Student: The target is a thioredoxin-dependent peroxiredoxin from Ochrophyta.

Target sequence: MKTILLLLLSFLLSCSSYTPSSRLSRSKFLKTASSSAAILTLLPPLFPSPASASSAIPVGPAPPFSLPNTRDSGTTTLTSLLATKKWTILYFYPGAFTSGCTLEARNFSRDYDEIKNLNAQVVGVSVDSVEKNKQFCESENLSFYMLSDAGGNVSKAYGSSLSIPGFGTFSNRQTYLIDPEGKIQWVFTDVESHVARHSGEVIDKLKELQGKA

Starting minibinder: QSHMTKEEMLDEIRKYIAELERQGSGKGPLLKAILEFVDRVEKEEEDDEEDLEILRKIIKLLRSFLN

Modelled complex:
Amino acid sequence: MKTILLLLLSFLLSCSSYTPSSRLSRSKFLKTASSSAAILTLLPPLFPSPASASSAIPVGPAPPFSLPNTRDSGTTTLTSLLATKKWTILYFYPGAFTSGCTLEARNFSRDYDEIKNLNAQVVGVSVDSVEKNKQFCESENLSFYMLSDAGGNVSKAYGSSLSIPGFGTFSNRQTYLIDPEGKIQWVFTDVESHVARHSGEVIDKLKELQGKA
Amino acid sequence: QSHMTKEEMLDEIRKYIAELERQGSGKGPLLKAILEFVDRVEKEEEDDEEDLEILRKIIKLLRSFLN
């Protein structure tokens, strides 16, 4: 039934109660691997994608997109953002109107004058509908706008999606700093542990990146 | 700790759902569907690894809603 899958994974579960491999850490495991042939009998295990959370894409060219926006019933493209010759703080969030997403948006809006003074703009992305994101922007009176990534394709292209069978696809909380030439210069991936300070750390990183030019 | 047991995951999910309901997040239908899944998984005698992985993803989502 699930016996074969259980044999592959439960072997690890039984022994370890499921250590995420992260590295299978397991540099000790690697020491054993010096006799690789014998170890292959244990392998079924860990090719899994256990604990992993986010798989944000690295520094490099920003993937293009064309998404509906909350500002004017039109679309926003990466090209149109770059044409402003500003840095873009492109942040992904899992859902409008949740407390974490609300705090993050409020803090970016609170700090928006300073962000503009750094020649930067904020754009949020979630899989919520344009109407839901419009309601969110209006109810929170935000200084910036959102893009609606229905189906999660742009979130996936940025490595910022979470697909849950039977429940849908959502955007992970990740933030990309994109320079005016379209290159991702920095990525924040552990935002949920410190949402209240996130706008500040983005501003600090922008200053650092701009001062090192 | 390496990872959560099934029981720990179910308890954590119920706790997060209660908090999201107190906040009035507007996620009522999603949270109801998650609770129905949690109730089904709790009643199963054999652990299904596919279900356990879905629980882990649900926890990640709910934590991200709250933070």

How does the binder sit?

Tutor: The structures are modeled, so every effect on binding is a prediction, not a measurement. Binder helices 2 and 3 cover a hydrophobic patch formed by target Leu162, Ile164, Phe167 and Phe170. The end of helix 3 meets target Pro94 and Thr98 through Gly100, while binder Lys27, in the loop after helix 1, forms a salt bridge with target Asp128.

Student: What happens with E49D+I54R+I58E+F65V?

Tutor: It is a large predicted loss, with no reliable pose. Binder Ile54 and Ile58 originally rest on target Phe167, and Phe65 on target Pro94 and Thr98. Charges on that oily face probably hurt, though the replacements cannot be judged separately. The start remains the running best.

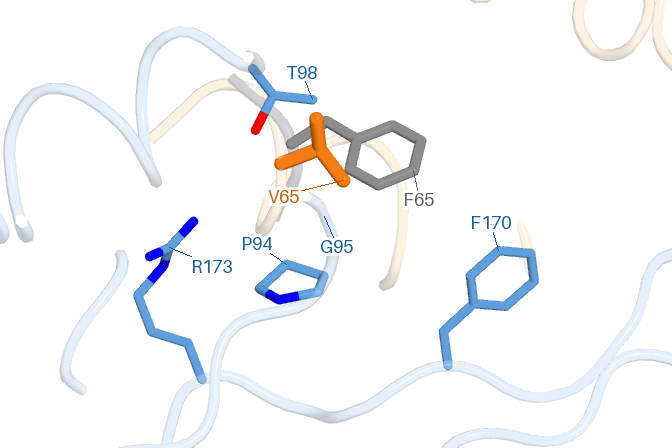
F65V overlaid on the earlier pose near target Pro94 and Thr98, with the old side chain gray, the new one orange and target residues blue. Each close-up shows one of several predicted models, with close polar atoms joined by dashes; some don't hold up in repeat predictions, and the text doesn't count them.

Student: And S2H+I34E+D47S+K57Y?

Tutor: This mutant is predicted to bind far more weakly, and its placement is uncertain. Binder positions 2 and 47 have no steady contacts to lose, but Ile34 touches target Phe167, and Lys57 lies along target Leu162 and Ile164. An acid beside Phe167 is one plausible cause.

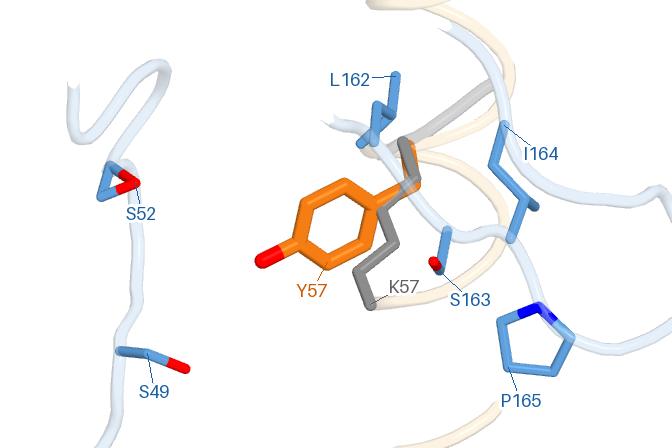
K57Y overlaid on the earlier pose near target Leu162, Ser163 and Ile164.

Student: What about K27Y?

Tutor: It is a better predicted binder and becomes the running best. Binder Lys27 pairs with target Asp128 but also sits near the positive target Lys132. Tyrosine packs against target Gly95, Thr98 and Lys132, and hydrogen-bonds to Asp128 and the Ala96 backbone. Nearby, binder Ser25 gains contacts too. The ring apparently fills this site and removes a repulsion while keeping a polar link.

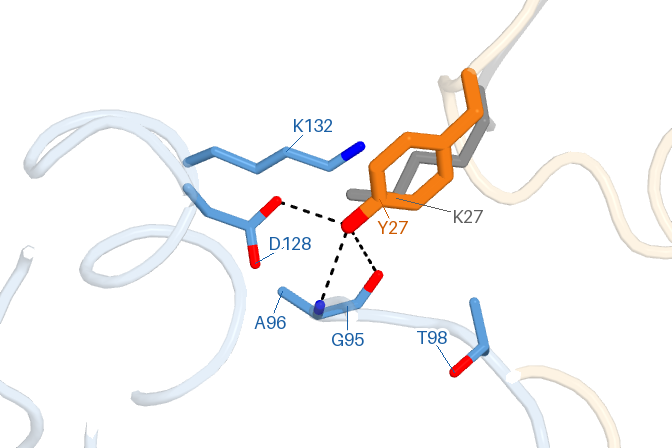
K27Y among target Gly95, Ala96, Thr98, Asp128 and Lys132.

Student: How does R40E fare?

Tutor: Predicted binding is about the same, so it is not kept. Binder Arg40, in helix 2, lies near the like-charged target Lys2, whereas glutamate only grazes target Arg23. Binder Ser25 also loses contact with target Phe97. Charge at this edge seems to matter little.

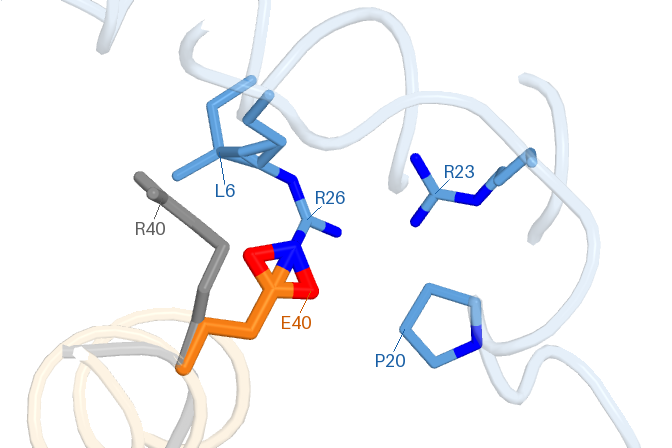
R40E near target Arg23 and Arg26, with the old binder overlaid on the new pose.

Student: What does F65M do?

Tutor: There is no clear predicted change, and Phe65 stays. At the end of binder helix 3, methionine gives up target Gly95 and a backbone bond to Ser99, but still covers Pro94 and Thr98. An aromatic ring appears unnecessary.

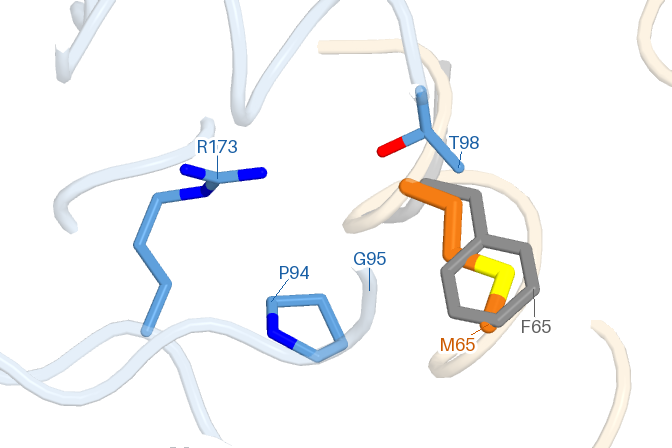
F65M beside target Pro94, Gly95 and Thr98.

Student: And L66H, next door?

Tutor: The prediction is level with the running best, which stands. Either residue bonds to target Ser99 through the binder backbone, which may explain the tolerance. Binder Ser64 gains a hydrogen bond to target Glu192, while binder Gln23 loses one to Ser99.

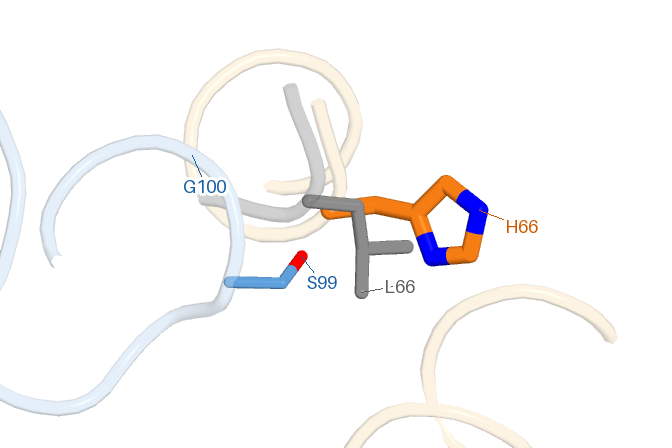
L66H beside target Ser99 and Gly100.

Student: What comes of R40P+E50V+S64I+N67I?

Tutor: A much poorer predicted binder, without a dependable pose. In the running best, binder Glu50 touches target Leu7, and the Ser64 backbone bonds to target Arg173. Proline could disrupt helix 2, but its effect is not isolated.

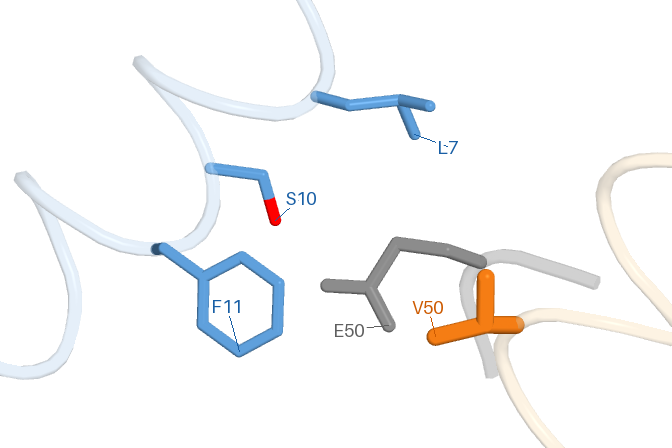
E50V overlaid on the earlier pose near target Leu7, Ser10 and Phe11.

Student: How about G26S+Y27H+D51N+F65L?

Tutor: The predicted loss is large, so it is set aside. The pose shifts, the backbone bonds from binder positions 25 and 26 to target Lys132 disappear, and His27 only brushes the site tyrosine fills. Binder Leu65 still covers target Pro94 and Thr98, and position 51 stays out of contact, so the loop is the likelier culprit.

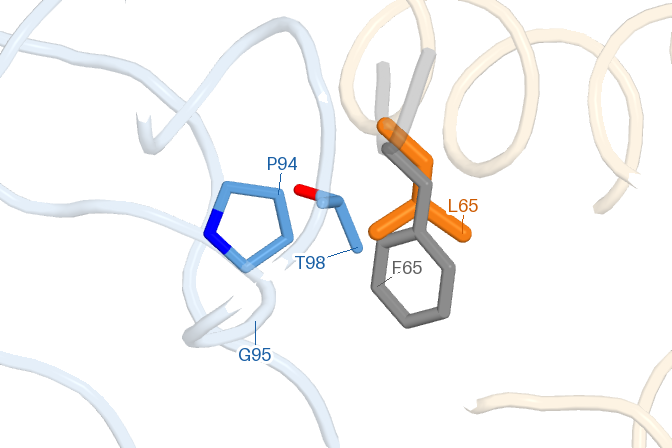
F65L beside target Pro94, Gly95 and Thr98.

Student: And A33R+E53R+K57L+F65M?

Tutor: This mutant is predicted to bind more tightly, and all four replacements enter the running best. Binder Arg33 keeps alanine's contact with target Phe167 and adds a hydrogen bond to the Gly166 backbone. Binder Leu57 gives up lysine's bond to the target Ser163 backbone but packs on Ser52, Leu162 and Ile164, a mostly oily spot that should suit it. Binder Arg53 hardly reaches the target. Since F65M alone is neutral, the benefit probably involves the others, in unknown shares.

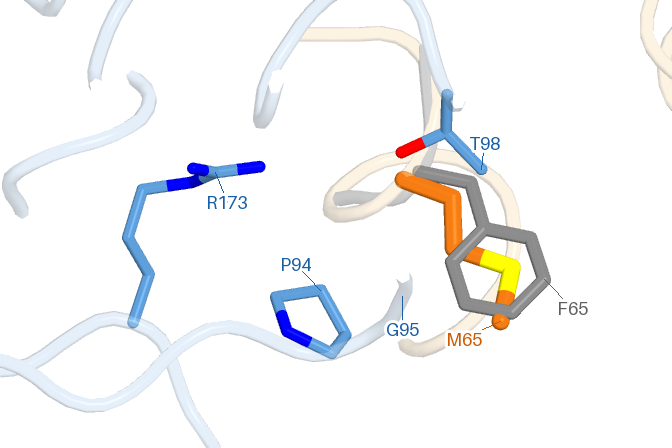
F65M near target Pro94, Thr98 and Arg173.

Student: What is the result of Q23E+Y27W+L61Y+L66F?

Tutor: It is a far poorer predicted binder and is dropped. Binder Glu23 loses glutamine's hydrogen bonds to target Ser99, and Phe66 loses the backbone bonds to target Ser99 and Gly100. Binder Trp27 still packs but lacks tyrosine's bonds to target Ala96 and Asp128. Although binder Tyr61 adds contact with target Pro94, that seemingly cannot offset the lost polar network.

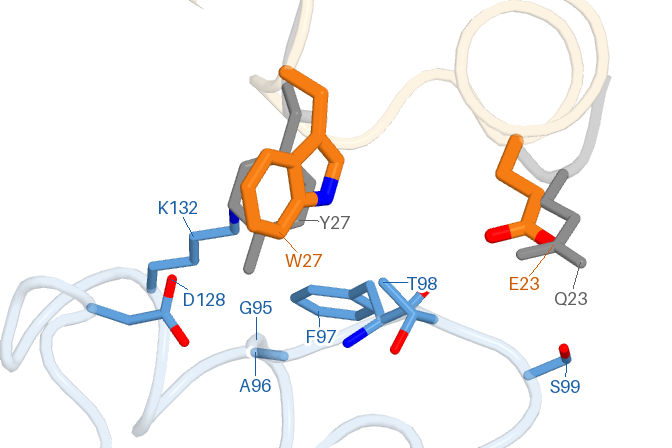
Y27W and Q23E near target Ala96, Thr98, Ser99 and Asp128.

Student: What about L30N?

Tutor: Binding is predicted to be weaker, so leucine stays. From binder helix 2, Leu30 packs against target Phe167 and Phe170, while asparagine makes no lasting contact. A polar amide is presumably a poor partner for those rings.

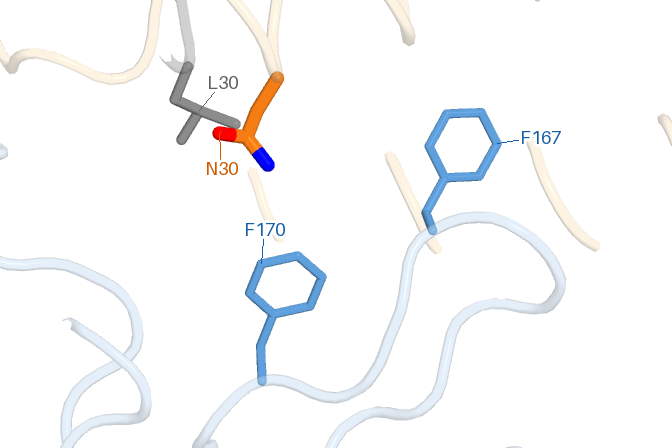
L30N beside target Phe167 and Phe170.

Student: And I58V?

Tutor: Neither a predicted gain nor a loss, so it is not adopted. Valine, on binder helix 3, keeps target Ile164 but no longer reaches Phe167. A slightly smaller hydrophobic residue seems sufficient here.

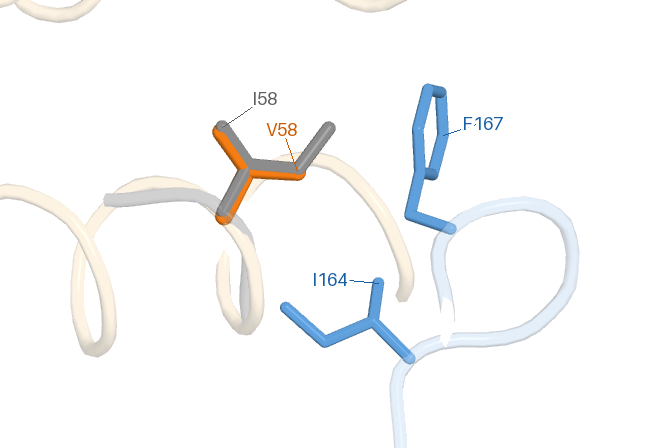
I58V beside target Ile164 and Phe167.

Student: How does K60R compare?

Tutor: Predicted binding holds steady, and Lys60 remains. Both binder side chains lie against target Leu162, probably using their similar hydrocarbon stems.

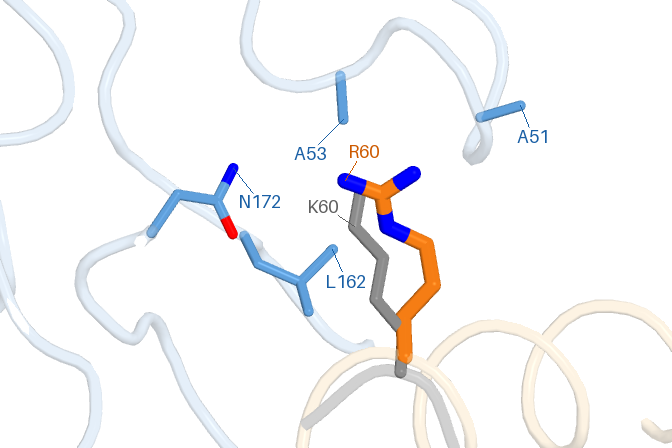
K60R near target Leu162 and Asn172.

Student: What does N67K bring?

Tutor: No appreciable predicted difference, so the running best is unchanged. The binder's terminal Asn67 touches target Glu192. Lysine merely skims that acid and forms no salt bridge.

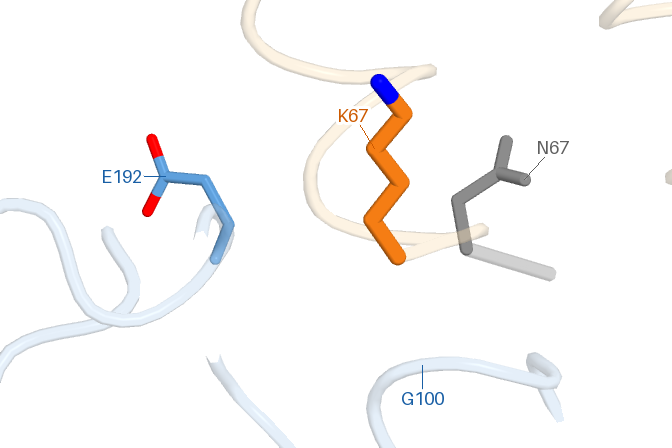
N67K near target Gly100 and Glu192.

Student: And Q23H+F37V+I54W+S64Y?

Tutor: That is a large predicted loss, with no trustworthy pose. It replaces binder Gln23, which bonds to target Ser99, and resizes binder Phe37 and Ile54, both against target Phe167. Either disturbance could contribute, as could added bulk at binder position 64. None is kept.

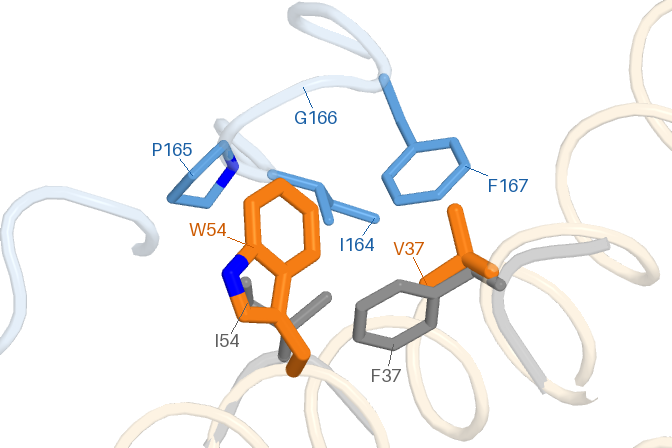
I54W and F37V overlaid on the earlier pose near target Pro165 and Phe167.

Student: What happens with Q23R+Y27R+R33L+M65W?

Tutor: The mutant is predicted to bind much more weakly and is not carried forward. Binder Arg27 forms a salt bridge with target Asp128 but puts positive charge near Lys132 again. Binder Leu33 loses the bond to target Gly166, and binder Arg23 the bond to the target Ser99 backbone. Binder Trp65 reaches target Phe170 but loses the backbone bond to Gly100. The pose also shifts, so no single cause stands out.

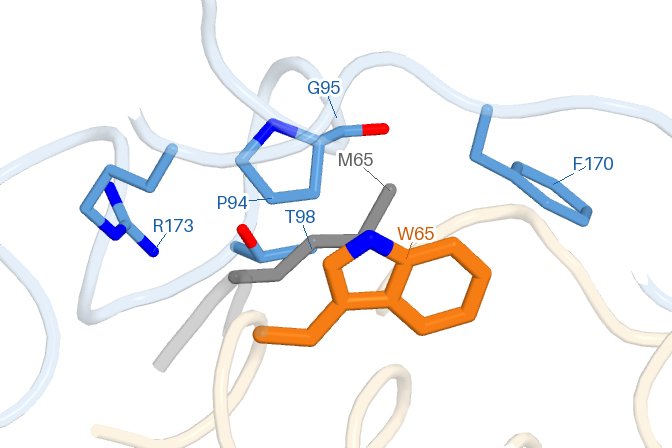
M65W near target Pro94, Thr98 and Phe170.

Student: Which design is best overall?

Tutor: The one carrying K27Y+A33R+E53R+K57L+F65M. It is a far better predicted binder than the start, and its interface is modeled with confidence.

Final sequence: QSHMTKEEMLDEIRKYIAELERQGSGYGPLLKRILEFVDRVEKEEEDDEEDLRILRLIIKLLRSMLN

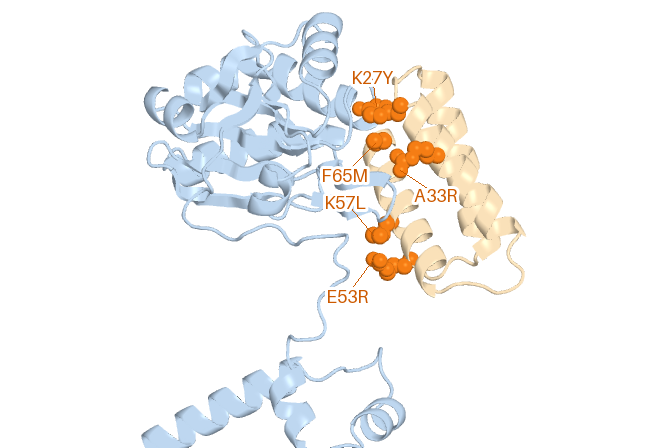
The final complex, with the target pale blue, the binder pale orange and side chains differing from the start as orange spheres.

Student: So what does this target want from a binder?

Tutor: The predictions favor hydrophobic side chains at binder positions 30, 34, 37, 54, 57, 58 and 61, covering the target patch from Leu162 to Phe170. At binder position 27 they favor tyrosine, which both packs and hydrogen-bonds between target Asp128 and Lys132. Phenylalanine or methionine at binder position 65 suits target Pro94 and Thr98. The best design also has Gln23 bonding to target Ser99 and Arg33 to target Gly166, though neither is tested alone. Binder positions 40, 60, 66 and 67 each tolerate the single replacement tried.

The predictions argue against a polar residue like asparagine at binder position 30. Less directly, they discourage charges at positions 34, 54 and 58, a positive charge beside target Lys132, and changes that break the hydrogen bonds made by the binder's loop at positions 25 to 27.